# Editing a minibinder against a CopY family regulator

The target is a CopY family transcriptional regulator from Gammaproteobacteria, and the binder is a 94-residue helical minibinder.

Target sequence: MTNSNGLSRRERQILDLIYKHGEASVKDVQQALDDGSSDSTIRTLLGILISKKKLSRREAGMKYIYKPTVERKKASIMALERVVSTFFDESPLLAVNSLLEMKKGKITKEEIEQLEALIRKNK

Starting design: MSEEEKRIQKAIDKLKVKGFLAGLNGDEEGFVNMLAKLDGEKEEIFEGWKSLSPKARKALIKAIVKSQLKNPEFVKNITKEEREELEEGLKKFN

Backbone model:
């Protein structure tokens, strides 16, 4: 079944593995998947991830090393911020507050009060 | 807006209603799944959600639902019954 985030299940699997390890070669991915996938299949999936700008690669001796273009935590925050912001088109301040909370990975008592106050003001 | 675009937008707004009601009823997975369907980066969105405190999650659900109930285009695309359910759920959520 295709993943709803624009990546196939296999592409997402590989991306998550590389996030977990920080970076990986084709062999690293093959070993971590441990599902019988051929070297050729893995190279194809890595190429798709590069074309979708989820990975970059560098040469390291006689092989390529693949790493995420954005750290997992940053990618997670960016995705959440992006979708959340669509609900606050009428109030740029609420979008800004959402971004501030997401960048910190937590919300303070003050930020909660700000969100609630802004909601009451925009009733 | 074409008839096709109107139909798509109504489907999106119905998806929003389901997710909003889920979130207001304590089903955060249902709420986040709705967000993921709107954006397409499911794993990233779930991870971002998990990084929030429980207080932040509740505040965000509340803020999103309140903002959407003030959006005339959303309200126009849902039924009176759906709007009333959302308003009642929001009252109980406090």

The starting design gathers Lys16, Phe20, Leu35, Leu38, Ile64 and Gln68 around the target's Phe87, while its Ala63, Ile64 and Ser67 meet target Phe88. In the binder's third helix, Glu44 lies against target Ala75 and Ser76, and Ile45 against target Ala79, Leu80 and Val83. Binder Asp39, Glu43 and Glu47 form salt bridges with target Arg82, Arg12 and Arg72, respectively.

Every structure and binding effect here is computed, not measured. Each candidate is built on and compared with the template, the best design so far, and its edits are kept only if it does better.

## 1. Glu44 to Leu

The Glu44 to Leu variant has higher predicted affinity than the starting design. Leucine keeps the contacts with target Ala75 and Ser76 and adds target Tyr19, a largely uncharged patch that plausibly suits a hydrocarbon side chain. The pose shifts, and binder Glu41 gains a salt bridge with target Arg82. This candidate becomes the template.

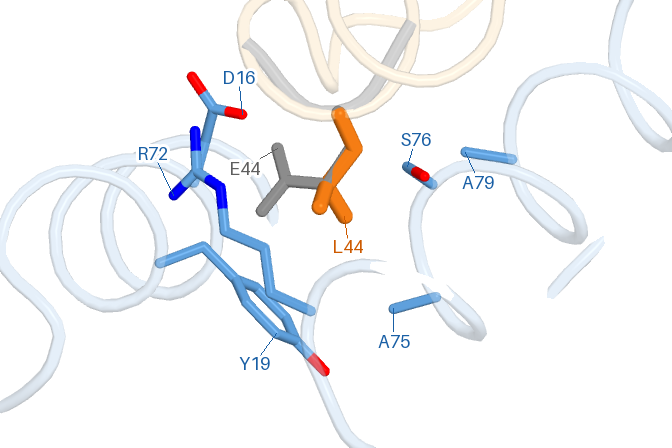
Glu44 to Leu near target Tyr19, Ala75 and Ser76, with the old binder laid onto the new pose, the old side chain gray, the new one orange and target residues blue. Throughout, dashed lines are the polar contacts of just the one model drawn; the description keeps to bonds found in a majority of the models.

## 2. Glu29 to Gln and Asp39 to Arg

After Glu29 to Gln and Asp39 to Arg, predicted binding improves. Binder position 29 makes no lasting contact either way. Arg39 gives up the salt bridge with target Arg82 but packs against it and target Arg12, despite their shared charge. Binder Lys37 and Leu44 gain backbone hydrogen bonds to target Arg9 and Asp16, respectively. These gains may outweigh the repulsion, though neither edit is tested alone. Both enter the template.

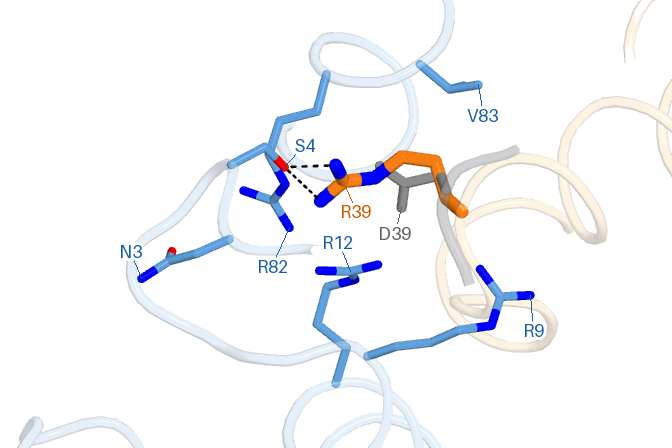
Asp39 to Arg among target Arg9, Arg12, Arg82 and Val83.

## 3. Glu43 to Asp

Introduced into the binder, Glu43 to Asp severely compromises predicted affinity. In the template, Glu43 packs against target Asp16 and Lys20 and pairs with target Arg72. Aspartate, one carbon shorter, loses Lys20 and Arg72 and leaves its charge near the acidic Asp16. Reach appears to matter as well as charge.

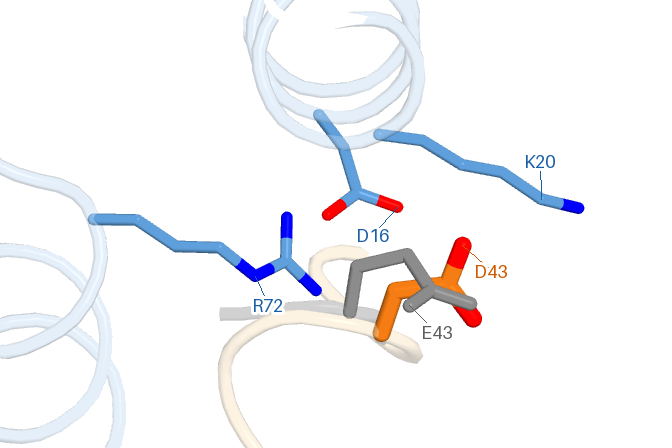
Glu43 to Asp beside target Asp16, Lys20 and Arg72.

## 4. Arg39 to Glu

With Arg39 to Glu, the modelled interaction is essentially undisturbed. Glutamate restores a salt bridge with target Arg82 and hydrogen-bonds to target Asn3 and Ser4, but the binder loses backbone bonds to target Arg9, Arg12 and Asp16. The exchange seems to balance out, and Arg39 stays.

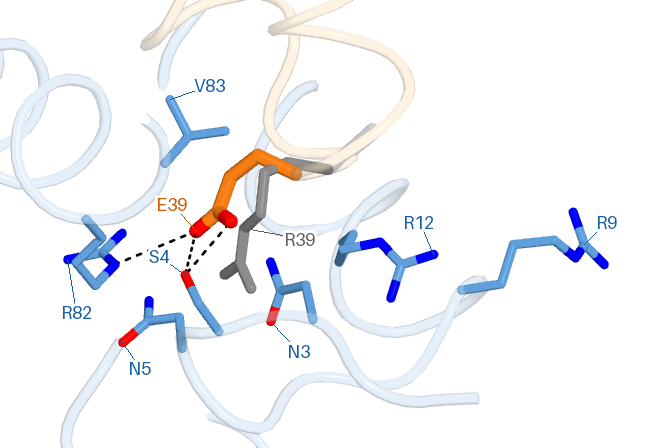
Arg39 to Glu near target Asn3, Ser4, Arg12 and Arg82.

## 5. Ile45 to Lys and Lys62 to His

The variant with Ile45 to Lys and Lys62 to His has far lower predicted affinity. It cannot be placed reliably on the target. In the template, Ile45 rests on target Ala79 and Val83, while Lys62 has no persistent contact. A charge on that nonpolar surface is the likelier problem, but the pair cannot prove it.

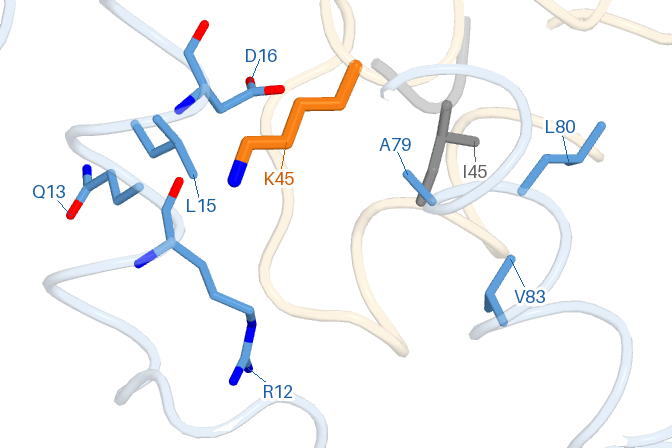
Ile45 to Lys near target Ala79, Leu80 and Val83, with the variant laid onto the template's pose.

## 6. Lys42 to His and Leu52 to Asn

Binding is predicted to improve after Lys42 to His and Leu52 to Asn. His42 keeps lysine's backbone hydrogen bond to target Asp16. Leu52 lay against target Leu80 and Gln114, whereas asparagine only grazes Leu80. The contacts do not explain the gain. Both edits are carried forward.

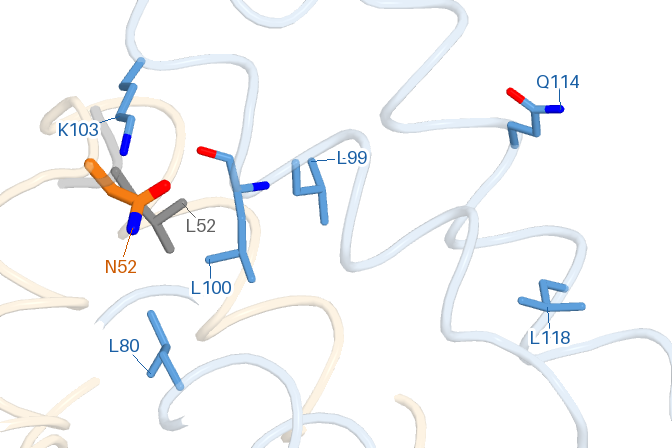
Leu52 to Asn near target Leu80 and Gln114.

## 7. Met34 to Tyr and Lys37 to Ala

Together, Met34 to Tyr and Lys37 to Ala leave predicted affinity roughly conserved. Methionine only brushed target Phe87, while tyrosine packs against it and target Ile119 in a shifted pose. Ala37 keeps the bond to target Arg9, which uses the backbone and needs no lysine side chain. The added packing brings no net gain, so the template stands.

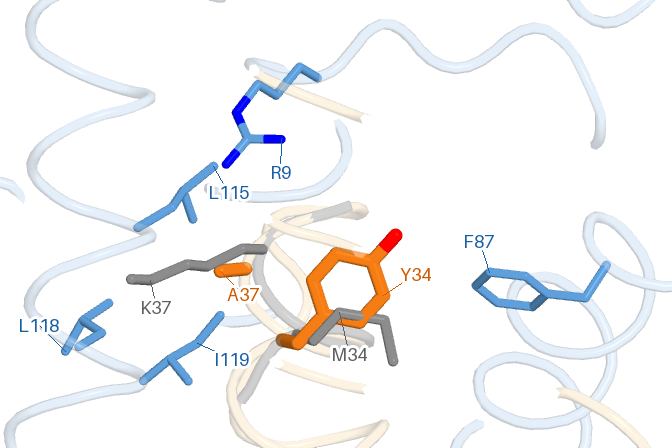
Met34 to Tyr and Lys37 to Ala near target Arg9, Phe87 and Ile119, with the old binder laid onto the new pose.

## 8. Leu44 to Phe

Leu44 to Phe strongly undermines the computed interaction. The ring keeps target Tyr19 and Ser76 and reaches target Arg72, but loses Ala75, Ala79 and the backbone bond to Asp16. The pose shifts, and binder residues 37 to 39 lose their backbone bonds to target Arg9 and Arg12. Phenylalanine is probably too bulky for the space that leucine fills.

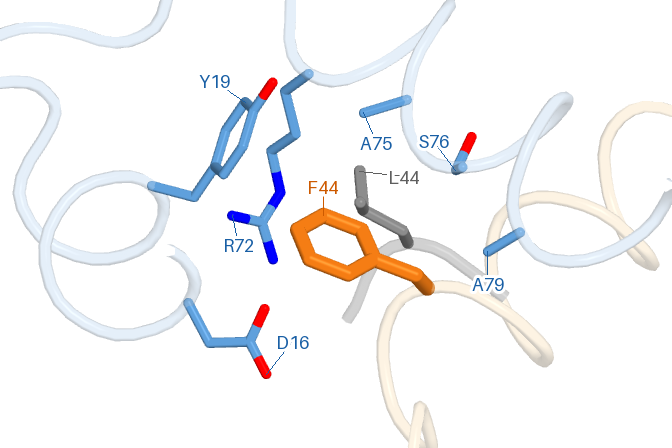
Leu44 to Phe among target Tyr19, Arg72, Ala75, Ser76 and Ala79.

## 9. Glu41 to Pro and Glu47 to Arg

The candidate carrying Glu41 to Pro and Glu47 to Arg has much lower predicted affinity. Pro41 touches target Asp16 but lacks glutamate's salt bridge with target Arg82. Arg47 replaces the salt bridge to target Arg72 with a meeting of like charges. Backbone bonds to target Arg9 and Arg12 also disappear. Either edit could be responsible.

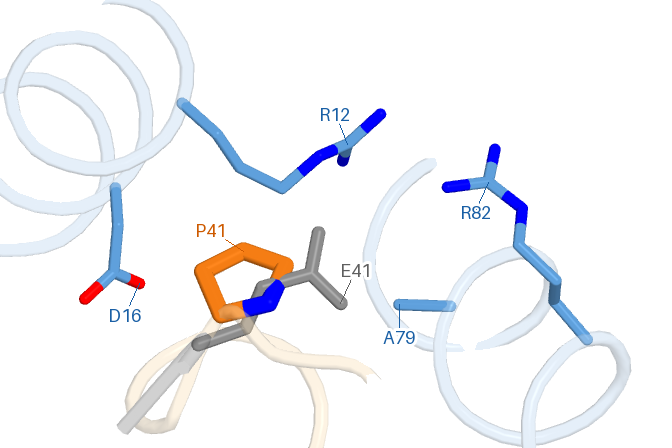
Glu41 to Pro near target Arg12, Asp16 and Arg82.

## 10. Lys37 to Met and Ser51 to Ala

After Lys37 to Met and Ser51 to Ala, predicted binding is about the same. Met37 preserves the backbone bond to target Arg9, as alanine did, and Ala51 gives up only a glancing contact with target Ile77. Neither original side chain seems to contribute much, and the template is unchanged.

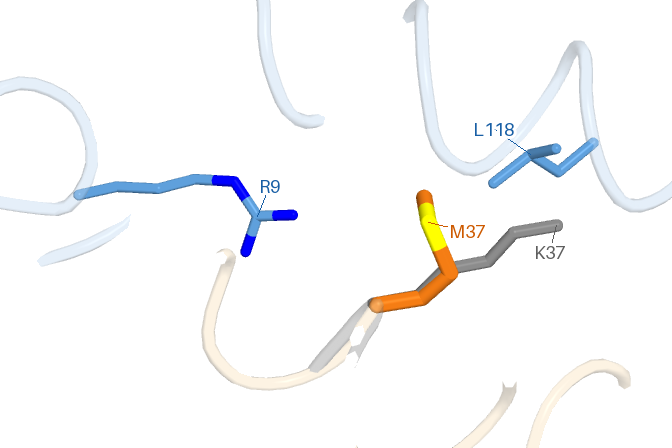
Lys37 to Met near target Arg9 and Leu118, with the old binder laid onto the new pose.

## 11. Arg39 to His

Introducing Arg39 to His greatly compromises predicted affinity. Histidine keeps the backbone bond to target Arg12 and the contact with target Val83, but no longer packs against Arg12. Binder Leu38 also loses its backbone bond to target Arg9. Relieving the like-charge pairing apparently does not repay these losses.

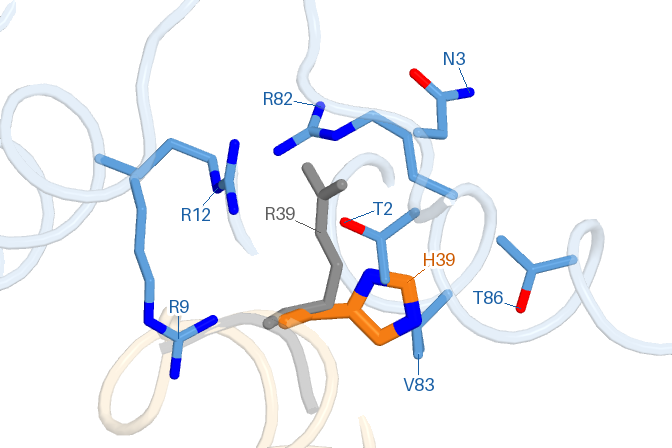
Arg39 to His among target Arg9, Arg12, Arg82 and Val83.

## 12. Arg39 to Ala

With Arg39 to Ala, the modelled interaction is badly undermined. Like histidine, alanine still touches target Val83 but loses the packing on target Arg12, and binder Leu38 lets go of target Arg9. A side chain this small fares poorly too, so crowding by a ring is unlikely to be the whole explanation.

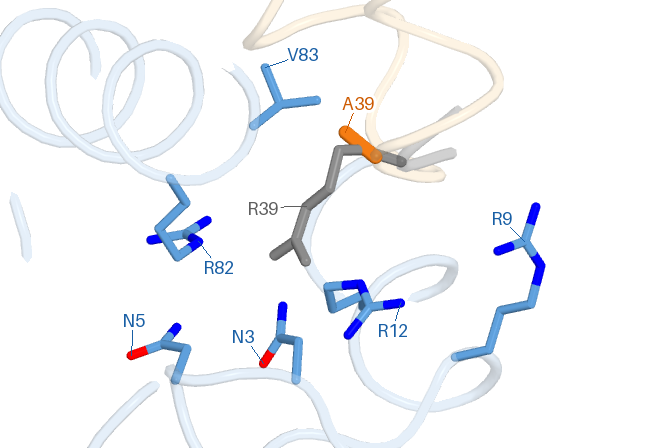
Arg39 to Ala near target Arg9, Arg12 and Val83.

## 13. Arg39 to Lys

The Arg39 to Lys variant has far lower predicted affinity. Lysine keeps a positive charge near target Arg12 but loses both the packing and the backbone bond to it. New contacts from the binder's fourth helix to target Leu99 and Met102 do not compensate. With glutamate tolerated earlier, arginine's value seems to lie in how its long, flat-tipped side chain fits, more than in its charge.

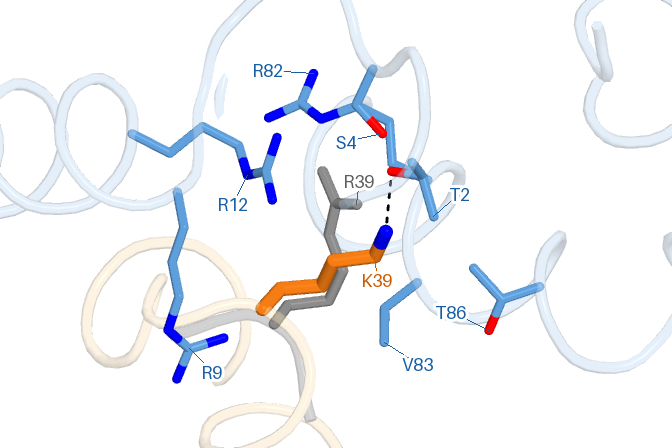
Arg39 to Lys beside target Arg12, Arg82 and Val83.

## 14. Leu38 to Lys and Ala63 to Arg

Predicted binding after Leu38 to Lys and Ala63 to Arg is sharply reduced. No dependable pose emerges. In the template, Leu38 lies against target Phe87 and Ala63 against target Phe88. Each edit puts a long, charged side chain into a nonpolar contact, and either might disrupt it.

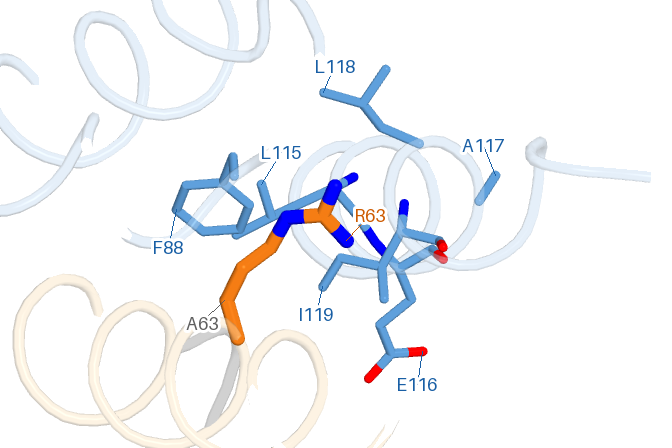
Ala63 to Arg near target Phe88 and Glu116, with the variant laid onto the template's pose.

## 15. Arg39 to Asp and Leu44 to Glu

Introduced together, Arg39 to Asp and Leu44 to Glu heavily compromise predicted affinity. Both restore starting residues. Asp39 pairs with target Arg82 again, while Glu44 leaves leucine's patch around target Tyr19 to pair with target Arg12. The pose shifts, and backbone bonds to target Arg9, Arg12 and Asp16 are lost. The salt bridges appear to be a poor exchange for that fit.

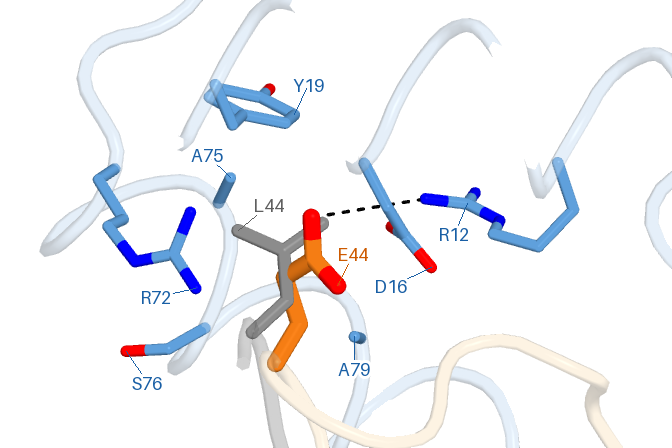
Leu44 to Glu near target Arg12, Tyr19, Ala75 and Ser76.

## 16. Lys37 to Arg and Glu41 to Tyr

Lys37 to Arg with Glu41 to Tyr strongly undermines the computed interaction. Binder positions 37 and 38 both lose their bonds to target Arg9. Tyr41 spreads over target Arg12, Leu15, Asp16 and Ala79 but cannot form glutamate's salt bridge with Arg82. Wider contact does not rescue the pair, and the blame cannot be divided between the edits.

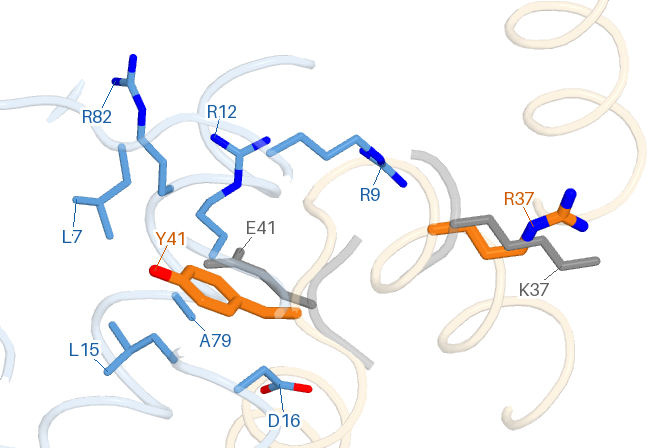
Lys37 to Arg and Glu41 to Tyr near target Arg9, Arg12, Asp16 and Arg82.

## 17. Arg39 to Tyr and Asn52 to Leu

The variant with Arg39 to Tyr and Asn52 to Leu has much lower predicted affinity. Tyr39 packs against and hydrogen-bonds to target Thr86 but gives up packing on target Arg12. Leu52 regains target Leu80. The lost Arg12 packing echoes the histidine, alanine and lysine candidates, although Leu52 may share the responsibility.

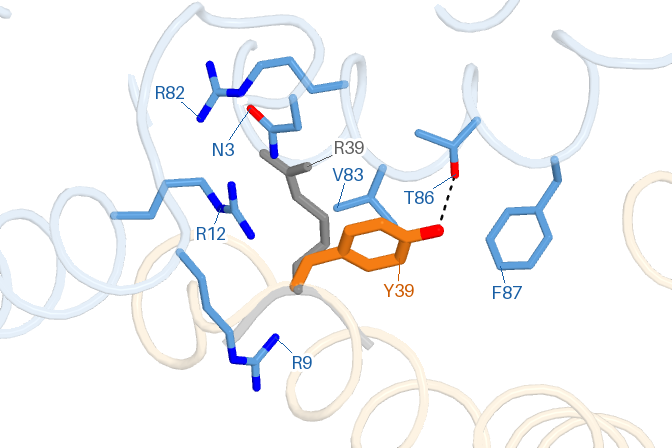
Arg39 to Tyr near target Arg12, Val83 and Thr86.

## 18. Glu41 to Asp

After Glu41 to Asp, predicted binding falls steeply. Aspartate still touches target Arg12 but loses the salt bridge with target Arg82, and binder Leu38 loses its bond to target Arg9. The proline and tyrosine candidates shared these losses. This lone edit suggests that position 41 needs glutamate's length to deliver its charge.

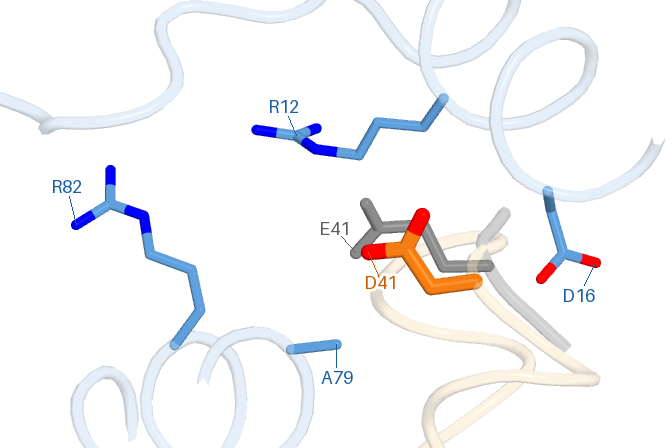
Glu41 to Asp near target Arg12 and Arg82.

## 19. Ile45 to Trp

Introduced alone, Ile45 to Trp severely compromises predicted affinity. The binder finds no reliable pose, so there are no new contacts to interpret. Isoleucine sits against target Ala79 and Val83, where tryptophan's large ring system probably has no room.

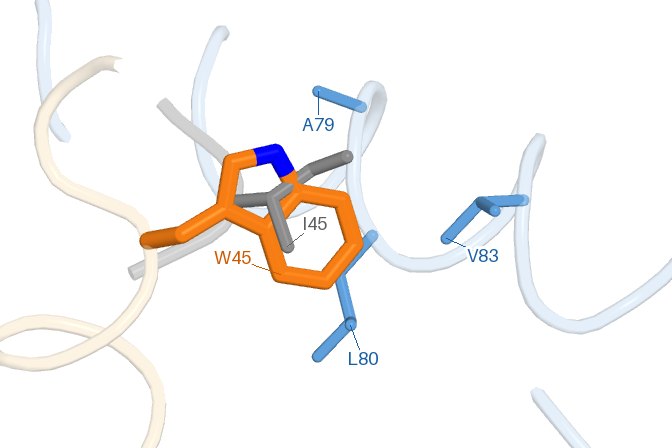
Ile45 to Trp near target Ala79, Leu80 and Val83, with the variant laid onto the template's pose.

## The final design and what the target wants

The best design is candidate 6, which carries Glu29 to Gln, Asp39 to Arg, Lys42 to His, Glu44 to Leu and Leu52 to Asn. It is predicted to bind far better than the starting design, and its interface is modelled with confidence.

Final design: MSEEEKRIQKAIDKLKVKGFLAGLNGDEQGFVNMLAKLRGEHELIFEGWKSNSPKARKALIKAIVKSQLKNPEFVKNITKEEREELEEGLKKFN

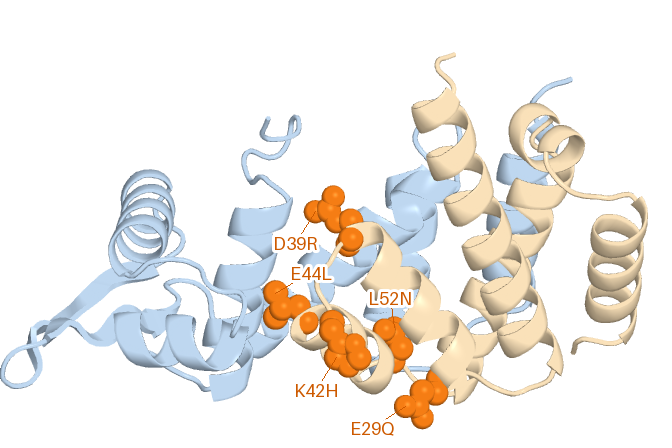
The final complex, with the target pale blue, the binder pale orange and the side chains that differ from the start as orange spheres.

The predictions favor compact nonpolar side chains along the target's helical face: binder Leu44 against target Tyr19, Ala75, Ser76 and Ala79, and binder Ile45 against target Ala79 and Val83. They also favor keeping the largely nonpolar cover that binder Phe20, Leu35, Leu38, Ala63 and Ile64 give target Phe87 and Phe88, although that region is only lightly tested.

Around this packing, they favor glutamates at binder positions 41 and 43, long enough to reach target Arg82 and Arg72, with Glu47 supported less directly. Position 39 does best with arginine, though glutamate matches it in an earlier template. Backbone hydrogen bonds from binder residues 37 to 39 and 42 to 44 hold target Arg9, Arg12 and Asp16, and many of the poorer candidates lose some of them. Positions 34, 37 and 51 tolerate some variation.

The changes to avoid, by these predictions, are bulky rings or charges at binder positions 44 and 45, shorter acids at 41 and 43, and histidine, alanine or lysine at 39. Candidates that add positive charge at the contacts with target Phe87 and Phe88, or beside target Arg72, also fare poorly, though only paired edits test this.